Side-chain changes in a minibinder against an autophagy-related protein

The target was an autophagy-related protein from Pentapetalae: MLERRQAEATRIREKYPDRIPVIVEKAERSDIPDIDKKKYLVPADLTVGQFVYVVRKRIKLSAEKAIFIFVKNILPPTAAMMSAIYEENKDEDGFLYMTYSGENTFGSF

The starting binder was: NQEAREDIQDLKEMAEQGREYIPAAKINLAEAKARAKRNGYTKKDVARVAQAKRDLKNLKIRTKRIHRRYKKELAQYKREAAAQ

Modelled complex:
């Protein structure tokens, strides 16, 4: 599993250096809708806020409901570049893992 | 052959996801323009608009290149499969 993910991330980064490999998962027990696709090859110069918009559209979240996307249980700044988030937070398998929730419950220790 | 299938799948995903990334970049540009107008076109806001314009342009170019490559690679894969 780790070797397969590492090989995939290496291939993507070598062939498509302007894309970052991201896995998006729903926070456990959140009542927010499940996402139909978990793996994304995200343009490196997209902001976190722009990617949140993409995830919001993918889960077809109604306009009055909030969504929060966390990296390692911390809410990243919406203006941050996805490439910066990736370099600081990528897993050893080469993927960036993000968790979405309808509640801002991971925002503090 | 397995590598070709994986490359085609990656290209397909990037092309399809571009349909979502481009609208996100357009909204970001529209918001940057609206903020610049409200703030009286400060140097900081003008620079943010210019950057958002460059980002959208580059995303469109890269998305078109990915889409063309996807069509090319898929057509070649189908020809090779049909020859067996």
């Amino acid at each position: 599993m780790l070797e397969r993910r590492q090989a995939e991330a290496t291939r993507i980064r070598e062939k498509y250096p302007d894309r970052i490999p991201v896995i998006v998962e729903k926070a456990e027990r959140s009542d927010i809708p499940d996402i139909d696709k978990k793996k994304y090859l995200v343009p490196a110069d997209l902001t976190v806020g722009q990617f949140v918009y993409v995830v919001r559209k993918r889960i077809k979240l109604s306009a009055e409901k909030a969504i929060f996307i966390f990296v390692k249980n911390i809410l990243p700044p919406t203006a941050a570049m996805m490439s910066a988030i990736y370099e600081e937070n990528k897993d050893e398998d080469g993927f960036l893992y993000m968790t979405y929730s309808g509640e801002n419950t991971f925002g503090s220790f | 052959n397995q590598e070709a299938r994986e490359d085609i799948q990656d290209l397909k995903e990037m092309a399809e996801q571009g349909r979502e990334y481009i609208p996100a970049a357009k909204i970001n540009l529209a918001e940057a323009k609206a903020r610049a107008k409200r703030n009286g076109y400060t140097k900081k806001d003008v620079a943010r608009v210019a950057q958002a314009k460059r980002d959208l342009k580059n995303l469109k170019i890269r998305t078109k290149r990915i889409h063309r490559r996807y069509k090319k690679e898929l057509a070649q894969y189908k020809r090779e499969a049909a020859a067996q």

Nothing was measured, and every structure and outcome described here is a computed prediction.

1. The predicted binding outcome for D55N/I66V was a wash against the parent sequence, meaning the best design so far, here the starting binder. In the binder's second helix, D55 had lain near the like charge of target D45, whereas neutral N55 hydrogen-bonded to that residue's backbone. Binder I66 had rested against target Y16, but the shorter valine only grazed target R19. The two effects may have cancelled, and neither change was kept.

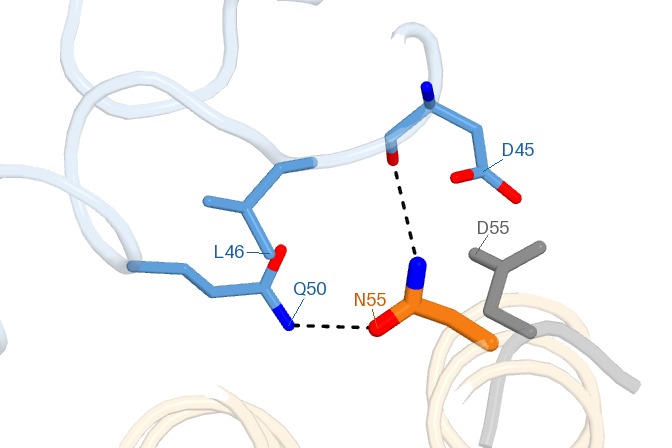
D55N is shown with target D45, L46 and Q50, the old side chain in gray, the new one in orange and the target residues in blue. Each close-up shows one of several predicted models, with close polar atoms joined by dashes; the discussion ignores those that don't recur across predictions.

2. The modelled affinity of A24I/R69Y sank far below that of the parent sequence. Binder A24, in the first helix, had fitted against target Q50 and Y53, while R69, in the second, only brushed target K15 and Y16. The mutant could not be placed reliably on the target. Crowding by the branched isoleucine was a plausible cause, although the changes were not tested separately.

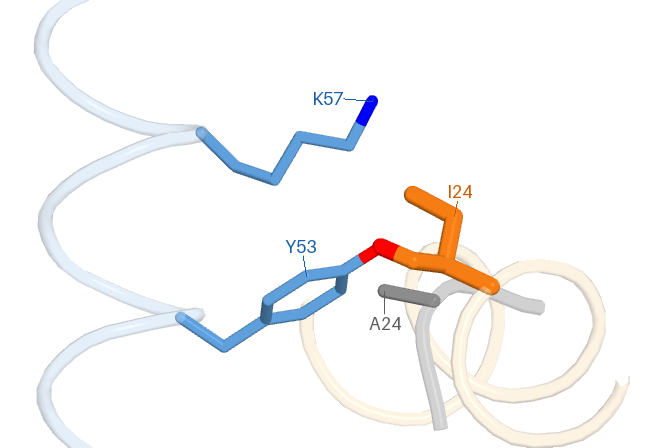
A24I is shown with target Y53 and K57, the old binder superimposed on the new pose.

3. Mutant R69P had lower predicted affinity than the parent sequence. The arginine's glancing contacts with target K15 and Y16 offered little to lose, yet the binding geometry became uncertain. Proline lacks the backbone hydrogen that a helix uses for hydrogen bonding, so it may have disturbed the second helix itself.

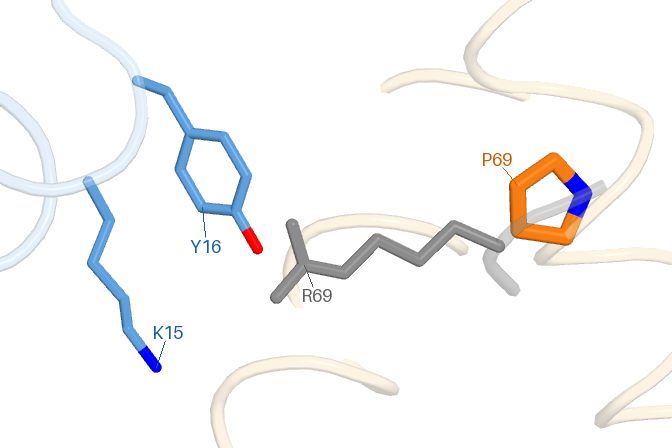
R69P is shown beside target K15 and Y16.

4. For R62K, the computed outcome was a draw with the parent sequence, which was retained. In the second helix, binder R62 had lain against target D18 and formed salt bridges with both D18 and D45. Lysine kept only the bridge to target D45, suggesting that the pairing with D18 contributed little.

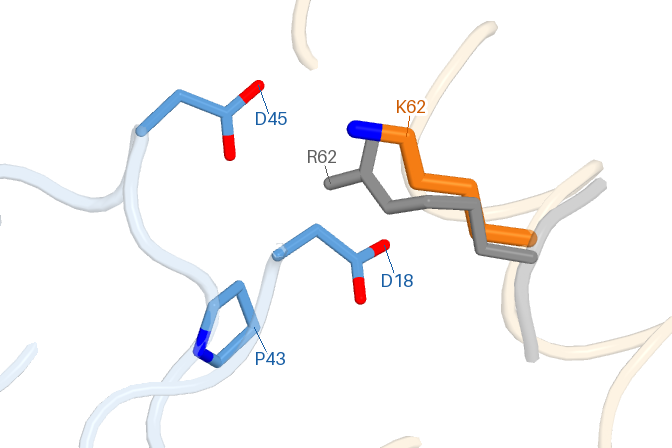
R62K is shown with target D18, P43 and D45.

5. The predicted affinity of I66Y rose above that of the parent sequence. Isoleucine had touched only target Y16; tyrosine preserved that contact, extended to target D18 and hydrogen-bonded to it. A ring with a polar tip apparently suited this partly aromatic, partly charged patch. Elsewhere, a backbone hydrogen bond formed between binder M14 and target R19, while binder E13 and E20 lost their packing against target K37 and V54, respectively. This mutant became the parent sequence.

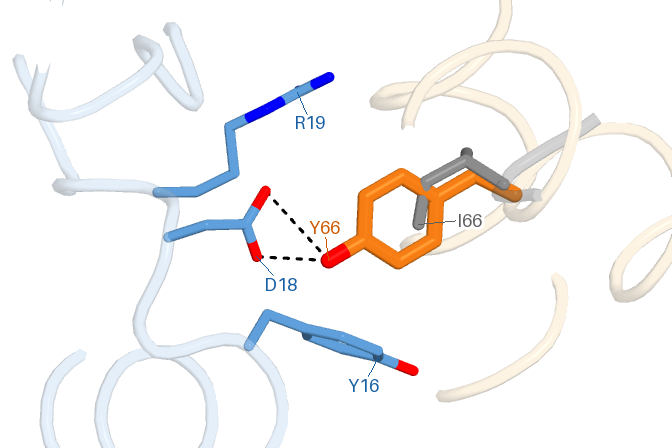
I66Y is shown with target Y16, D18 and R19.

6. Mutant Q17V/I27R had far lower computed affinity than the new parent sequence. In the first helix, Q17 had leaned on target Y40 and hydrogen-bonded to the backbone of target L41, while binder I27 met target Y53. No dependable arrangement emerged for the mutant. Valine's side chain cannot make that hydrogen bond, and arginine brought charge to a nonpolar contact, so either could have been responsible.

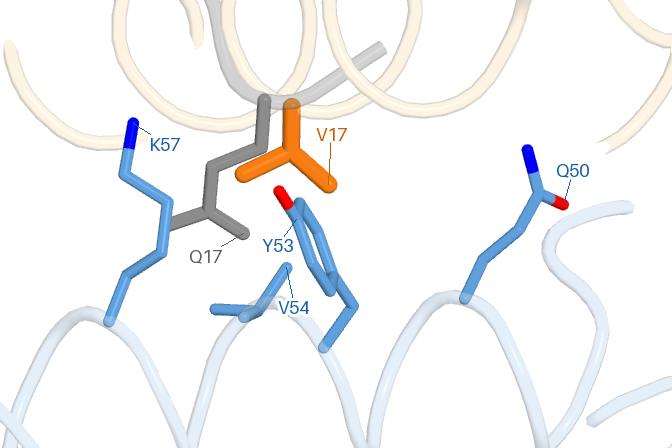
Q17V is shown with target Q50, Y53, V54 and K57, the old binder overlaid on the new pose.

7. The predicted outcome for M14V/A24R/Y66V was a large loss against the parent sequence. Binder M14, in the first helix, had nestled among target Y16, R19 and L41; binder A24 had adjoined target Q50 and Y53; and binder Y66 had engaged target Y16 and D18. Shortening two side chains and enlarging a small one probably spoiled the fit, but the resulting complex was too uncertain to show how.

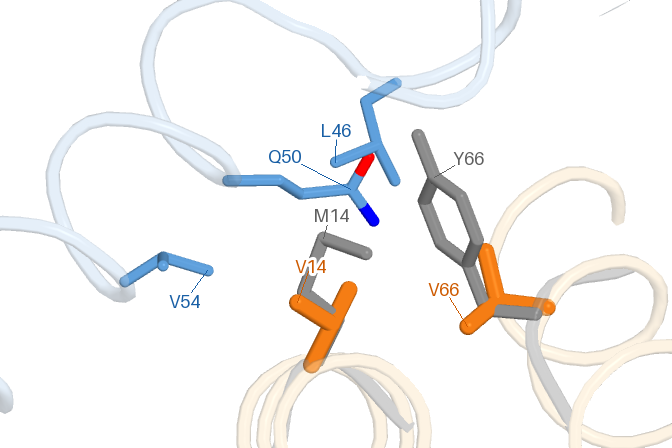
M14V and Y66V are shown with target L46, Q50 and V54, the old binder superimposed on the new pose.

8. The expected affinity of Y21I fell far below that of the parent sequence. From the first helix, Y21 had reached into a hydrophobic cluster of target V42, P43, L46, F51 and V54, and had hydrogen-bonded to the backbone of target L41. The mutant had no well-defined binding mode. Hydrophobic character alone seemed insufficient, since isoleucine lacks the ring's reach and its hydroxyl group.

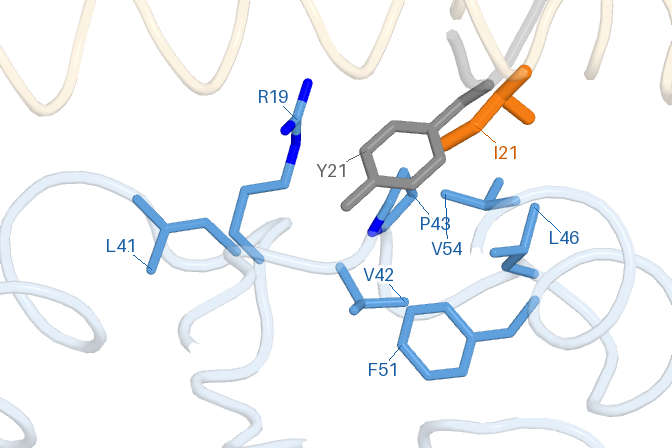
Y21I is shown with target R19, L41, V42, P43, L46, F51 and V54.

9. Mutant R62S had predicted affinity similar to that of the parent sequence. Serine gave up the arginine's packing against target D18 and its salt bridge to target D45, and only skimmed D18 and R19. Meanwhile, binder L59 settled against target P43. The positive charge thus appeared dispensable, but the mutant was not adopted.

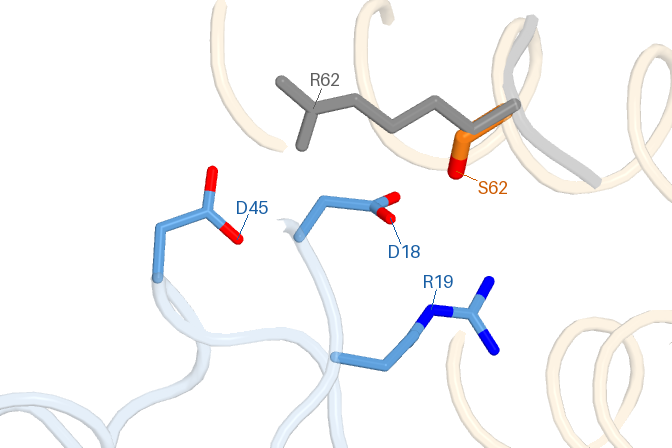
R62S is shown with target D18, R19 and D45.

10. For Y66D, the modelled outcome was a heavy loss relative to the parent sequence. Aspartate traded the ring's contacts with target Y16 and D18 for a salt bridge to target R19. Binder R62 gained contact with target P43, and binder R65 paired with target D18. However, binder E6, M14 and Q17 lost, respectively, a salt bridge to target R11, a backbone hydrogen bond with R19 and packing against Y40. New ion pairs were apparently poor compensation for the ring and these first-helix contacts.

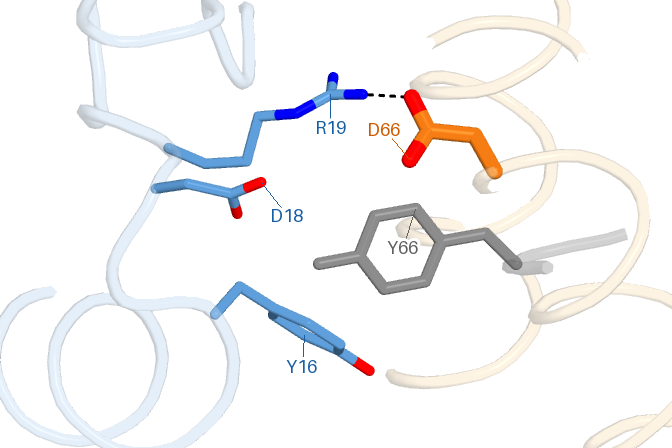
Y66D is shown with target Y16, D18 and R19.

11. The computed affinity of Y21D dropped far below that of the parent sequence. Where tyrosine had filled the site around target V42, L46 and V54, aspartate offered a short, charged group that is costly to bury, and no reliable complex was obtained. Together with Y21I, this suggested a need for the tyrosine's size, its hydrogen bond or both.

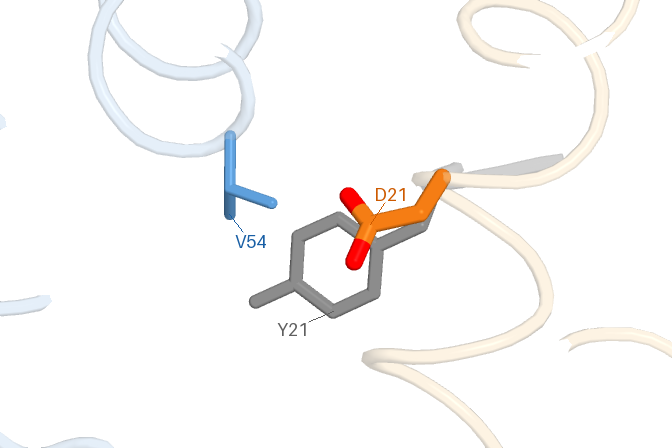
Y21D is shown with target V54, the old binder overlaid on the new pose.

12. Mutant M14D/I27W/R62Y had much lower predicted affinity than the parent sequence. The changes replaced the binder's partners for target Y16, R19 and L41, for target Y53, and for target D18 and D45, and left its placement unresolved. Charge in the methionine's largely nonpolar seat was a likely liability, although the two new rings could also have contributed.

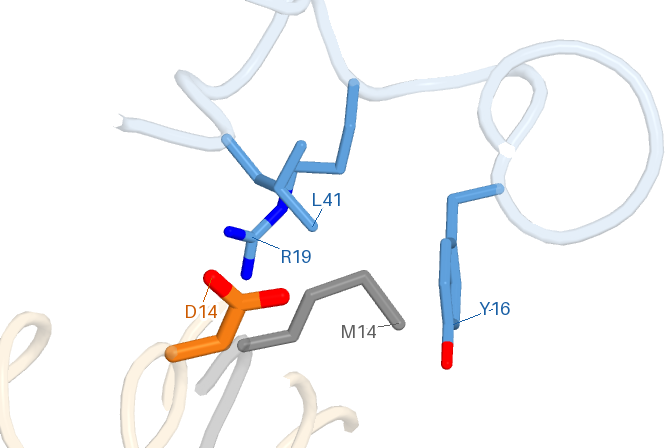
M14D is shown with target Y16, R19 and L41.

13. The expected binding outcome for E6R was a loss against the parent sequence. Near the start of the first helix, E6 had formed a salt bridge with target R11. The new arginine still lay against that residue, but now set one positive charge beside another. Replacing attraction with repulsion was the simplest explanation.

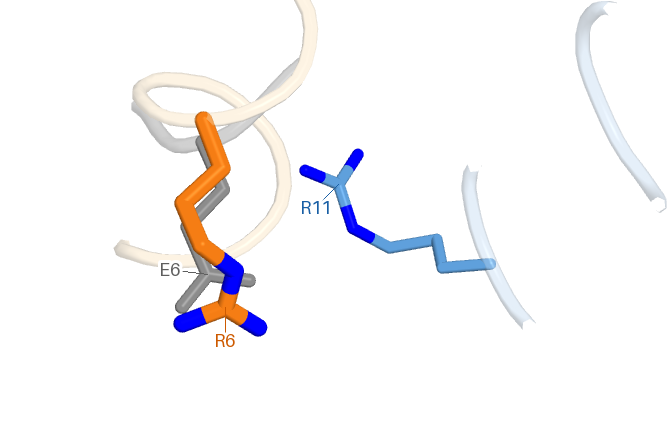
E6R is shown beside target R11.

14. The modelled affinity of E13W/Q17W/N28Y sank far beneath that of the parent sequence. Along the first helix, E13 had paired with target K37, binder Q17 had engaged target Y40 and the L41 backbone, and binder N28 had touched target Q50. Three bulky aromatic groups may have been too much for these polar positions, but without a trustworthy structure or separate tests, none could be singled out.

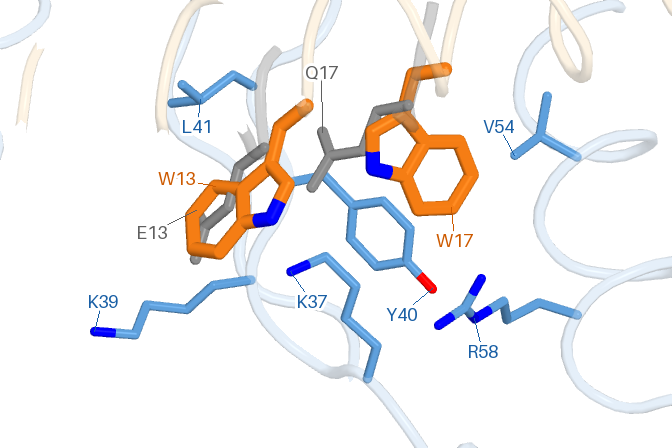
Q17W and E13W are shown with target K37, K39, Y40, L41, V54 and R58.

15. Mutant E20K/R69D had far lower expected affinity than the parent sequence. Binder E20, in the first helix, had formed a salt bridge with target R58, whereas binder R69 scarcely reached target Y16. The mutant's orientation was uncertain. Lysine facing target R58 would be repelled, which made it the likelier cause, although both charges were reversed together.

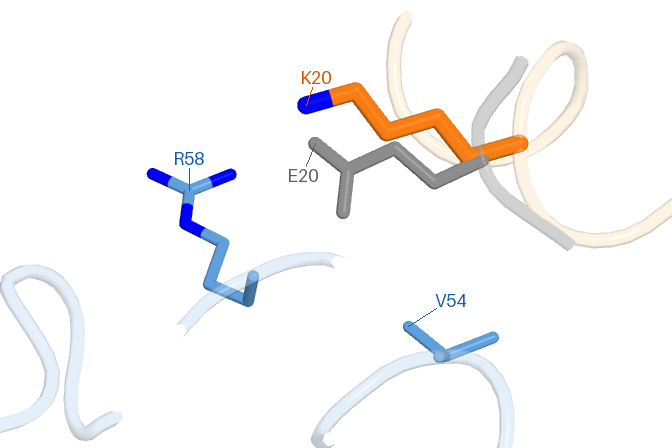
E20K is shown with target V54 and R58.

16. For A24Q/R69I, the predicted outcome was a large loss against the parent sequence. Binder A24 had sat close against target Q50 and Y53, with binder R69 at the fringe of target Y16, and the new contacts could not be assigned with confidence. Every mutant that had enlarged A24 had fared badly, suggesting limited room, though each also carried other changes.

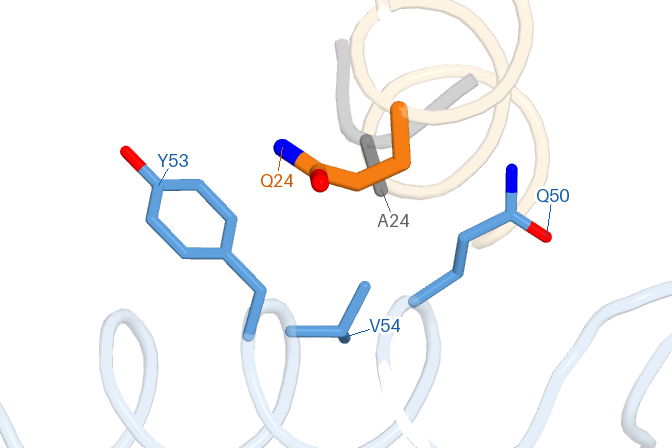
A24Q is shown with target Q50, Y53 and V54.

17. The computed affinity of D10V/N28L fell below that of the parent sequence. In the first helix, D10 had paired with target R11 and touched target I12; valine met target Y16 instead. Binder L28 kept the asparagine's contact with target Q50, while binder E13 lost its bridge to target K37. The two missing salt bridges offered a plausible explanation, though neither change was isolated.

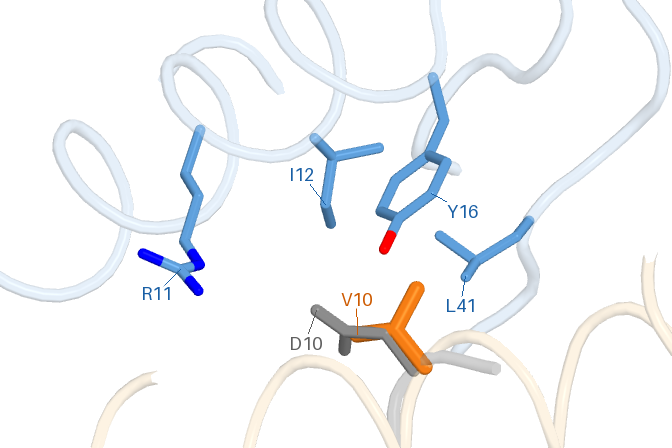
D10V is shown with target R11, I12, Y16 and L41.

18. Mutant E13D/R62S/R69Q had far higher predicted affinity than the parent sequence. Binder D13 retained the bridge to target K37, binder S62 exchanged contacts with target D18 and D45 for a hydrogen bond to R19, and binder Q69 still only grazed target Y16. Binder E3 gained contact with target R11 and binder D10 paired with target K39, while the backbone hydrogen bond between binder M14 and target R19 disappeared. Removing two positive charges may have suited a surface rich in lysine and arginine. R62S alone had made little difference, so the gain apparently required at least one of the other changes. All three were carried forward.

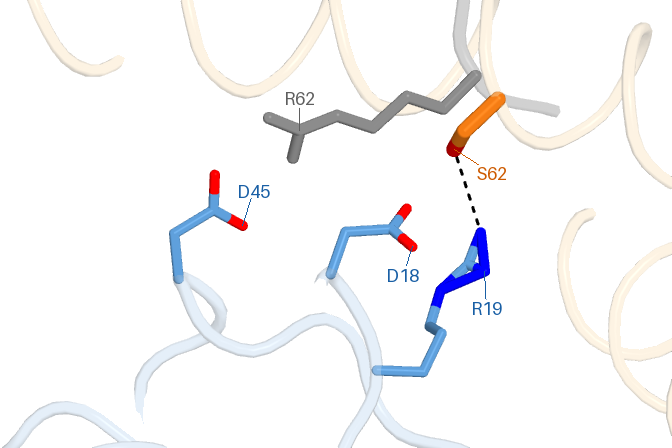
R62S is shown among target D18, R19 and D45.

19. The modelled binding outcome for N28H/D55Q was a gain over that parent sequence. Histidine preserved the asparagine's contact with target Q50. Binder D55 had pressed against the like-charged target D45, whereas glutamine hydrogen-bonded to the D45 backbone and to target Q50. Binder Y21 lost its contact with target F51. Relief of repulsion may have helped, but D55N had also removed the charge in a mutant that stayed level, so glutamine's longer reach or the histidine may have mattered too. Both changes were kept.

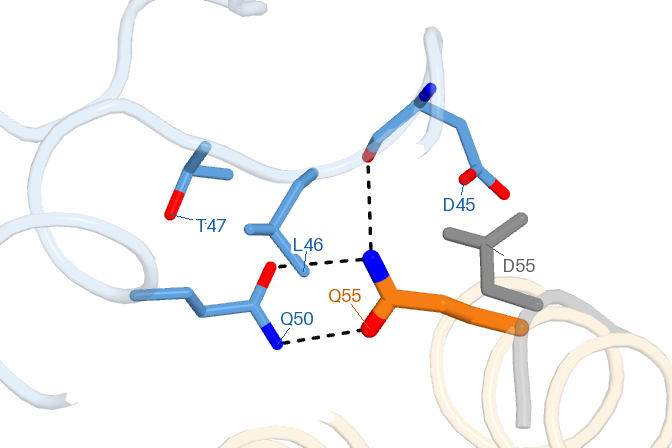
D55Q is shown with target D45, L46, T47 and Q50.

The best design of the series carried E13D/N28H/D55Q/R62S/I66Y/R69Q. It ranked far above the starting binder in predicted binding, and its interface was modelled with confidence.

Its sequence was: NQEAREDIQDLKDMAEQGREYIPAAKIHLAEAKARAKRNGYTKKDVARVAQAKRQLKNLKISTKRYHRQYKKELAQYKREAAAQ

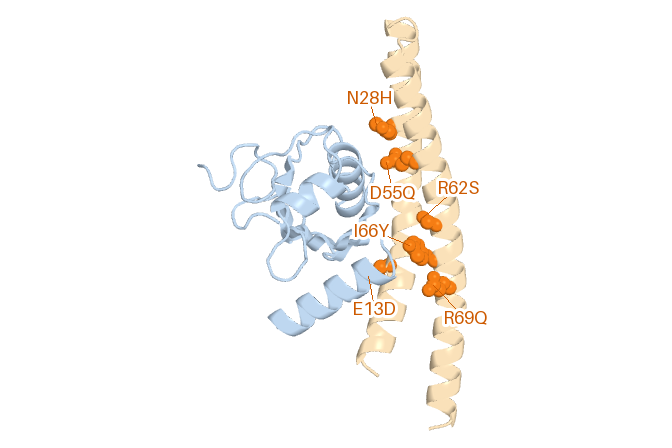
The whole final complex is shown with the target in pale blue, the binder in pale orange and the side chains that differ from the start as orange spheres.

The predictions favored a binder whose first helix carried the core of the interface. The clearest requirement was tyrosine at binder position 21, reaching among target V42, P43, L46 and V54 and bonding to the L41 backbone. Combined changes gave less direct support for a long nonpolar side chain at binder position 14, a backbone-bonding glutamine at 17, and a small residue at 24 with a hydrophobic one at 27, both facing target Y53. Around this core, acidic residues at binder positions 6, 7, 10, 13 and 20 complemented target R11, K15, K37, K39 and R58.

On the second helix, the predictions favored tyrosine at binder position 66, against target Y16, D18 and R19, and, less certainly, a neutral amide at 55 beside target D45 and Q50. Neither binder position 62 nor 69 needed a positive charge. The predictions argued against replacing either of these tyrosines with a short aliphatic or acidic residue, placing positive charge opposite target R11 or R58, adding bulk at binder position 24, or putting proline into the helix at 69.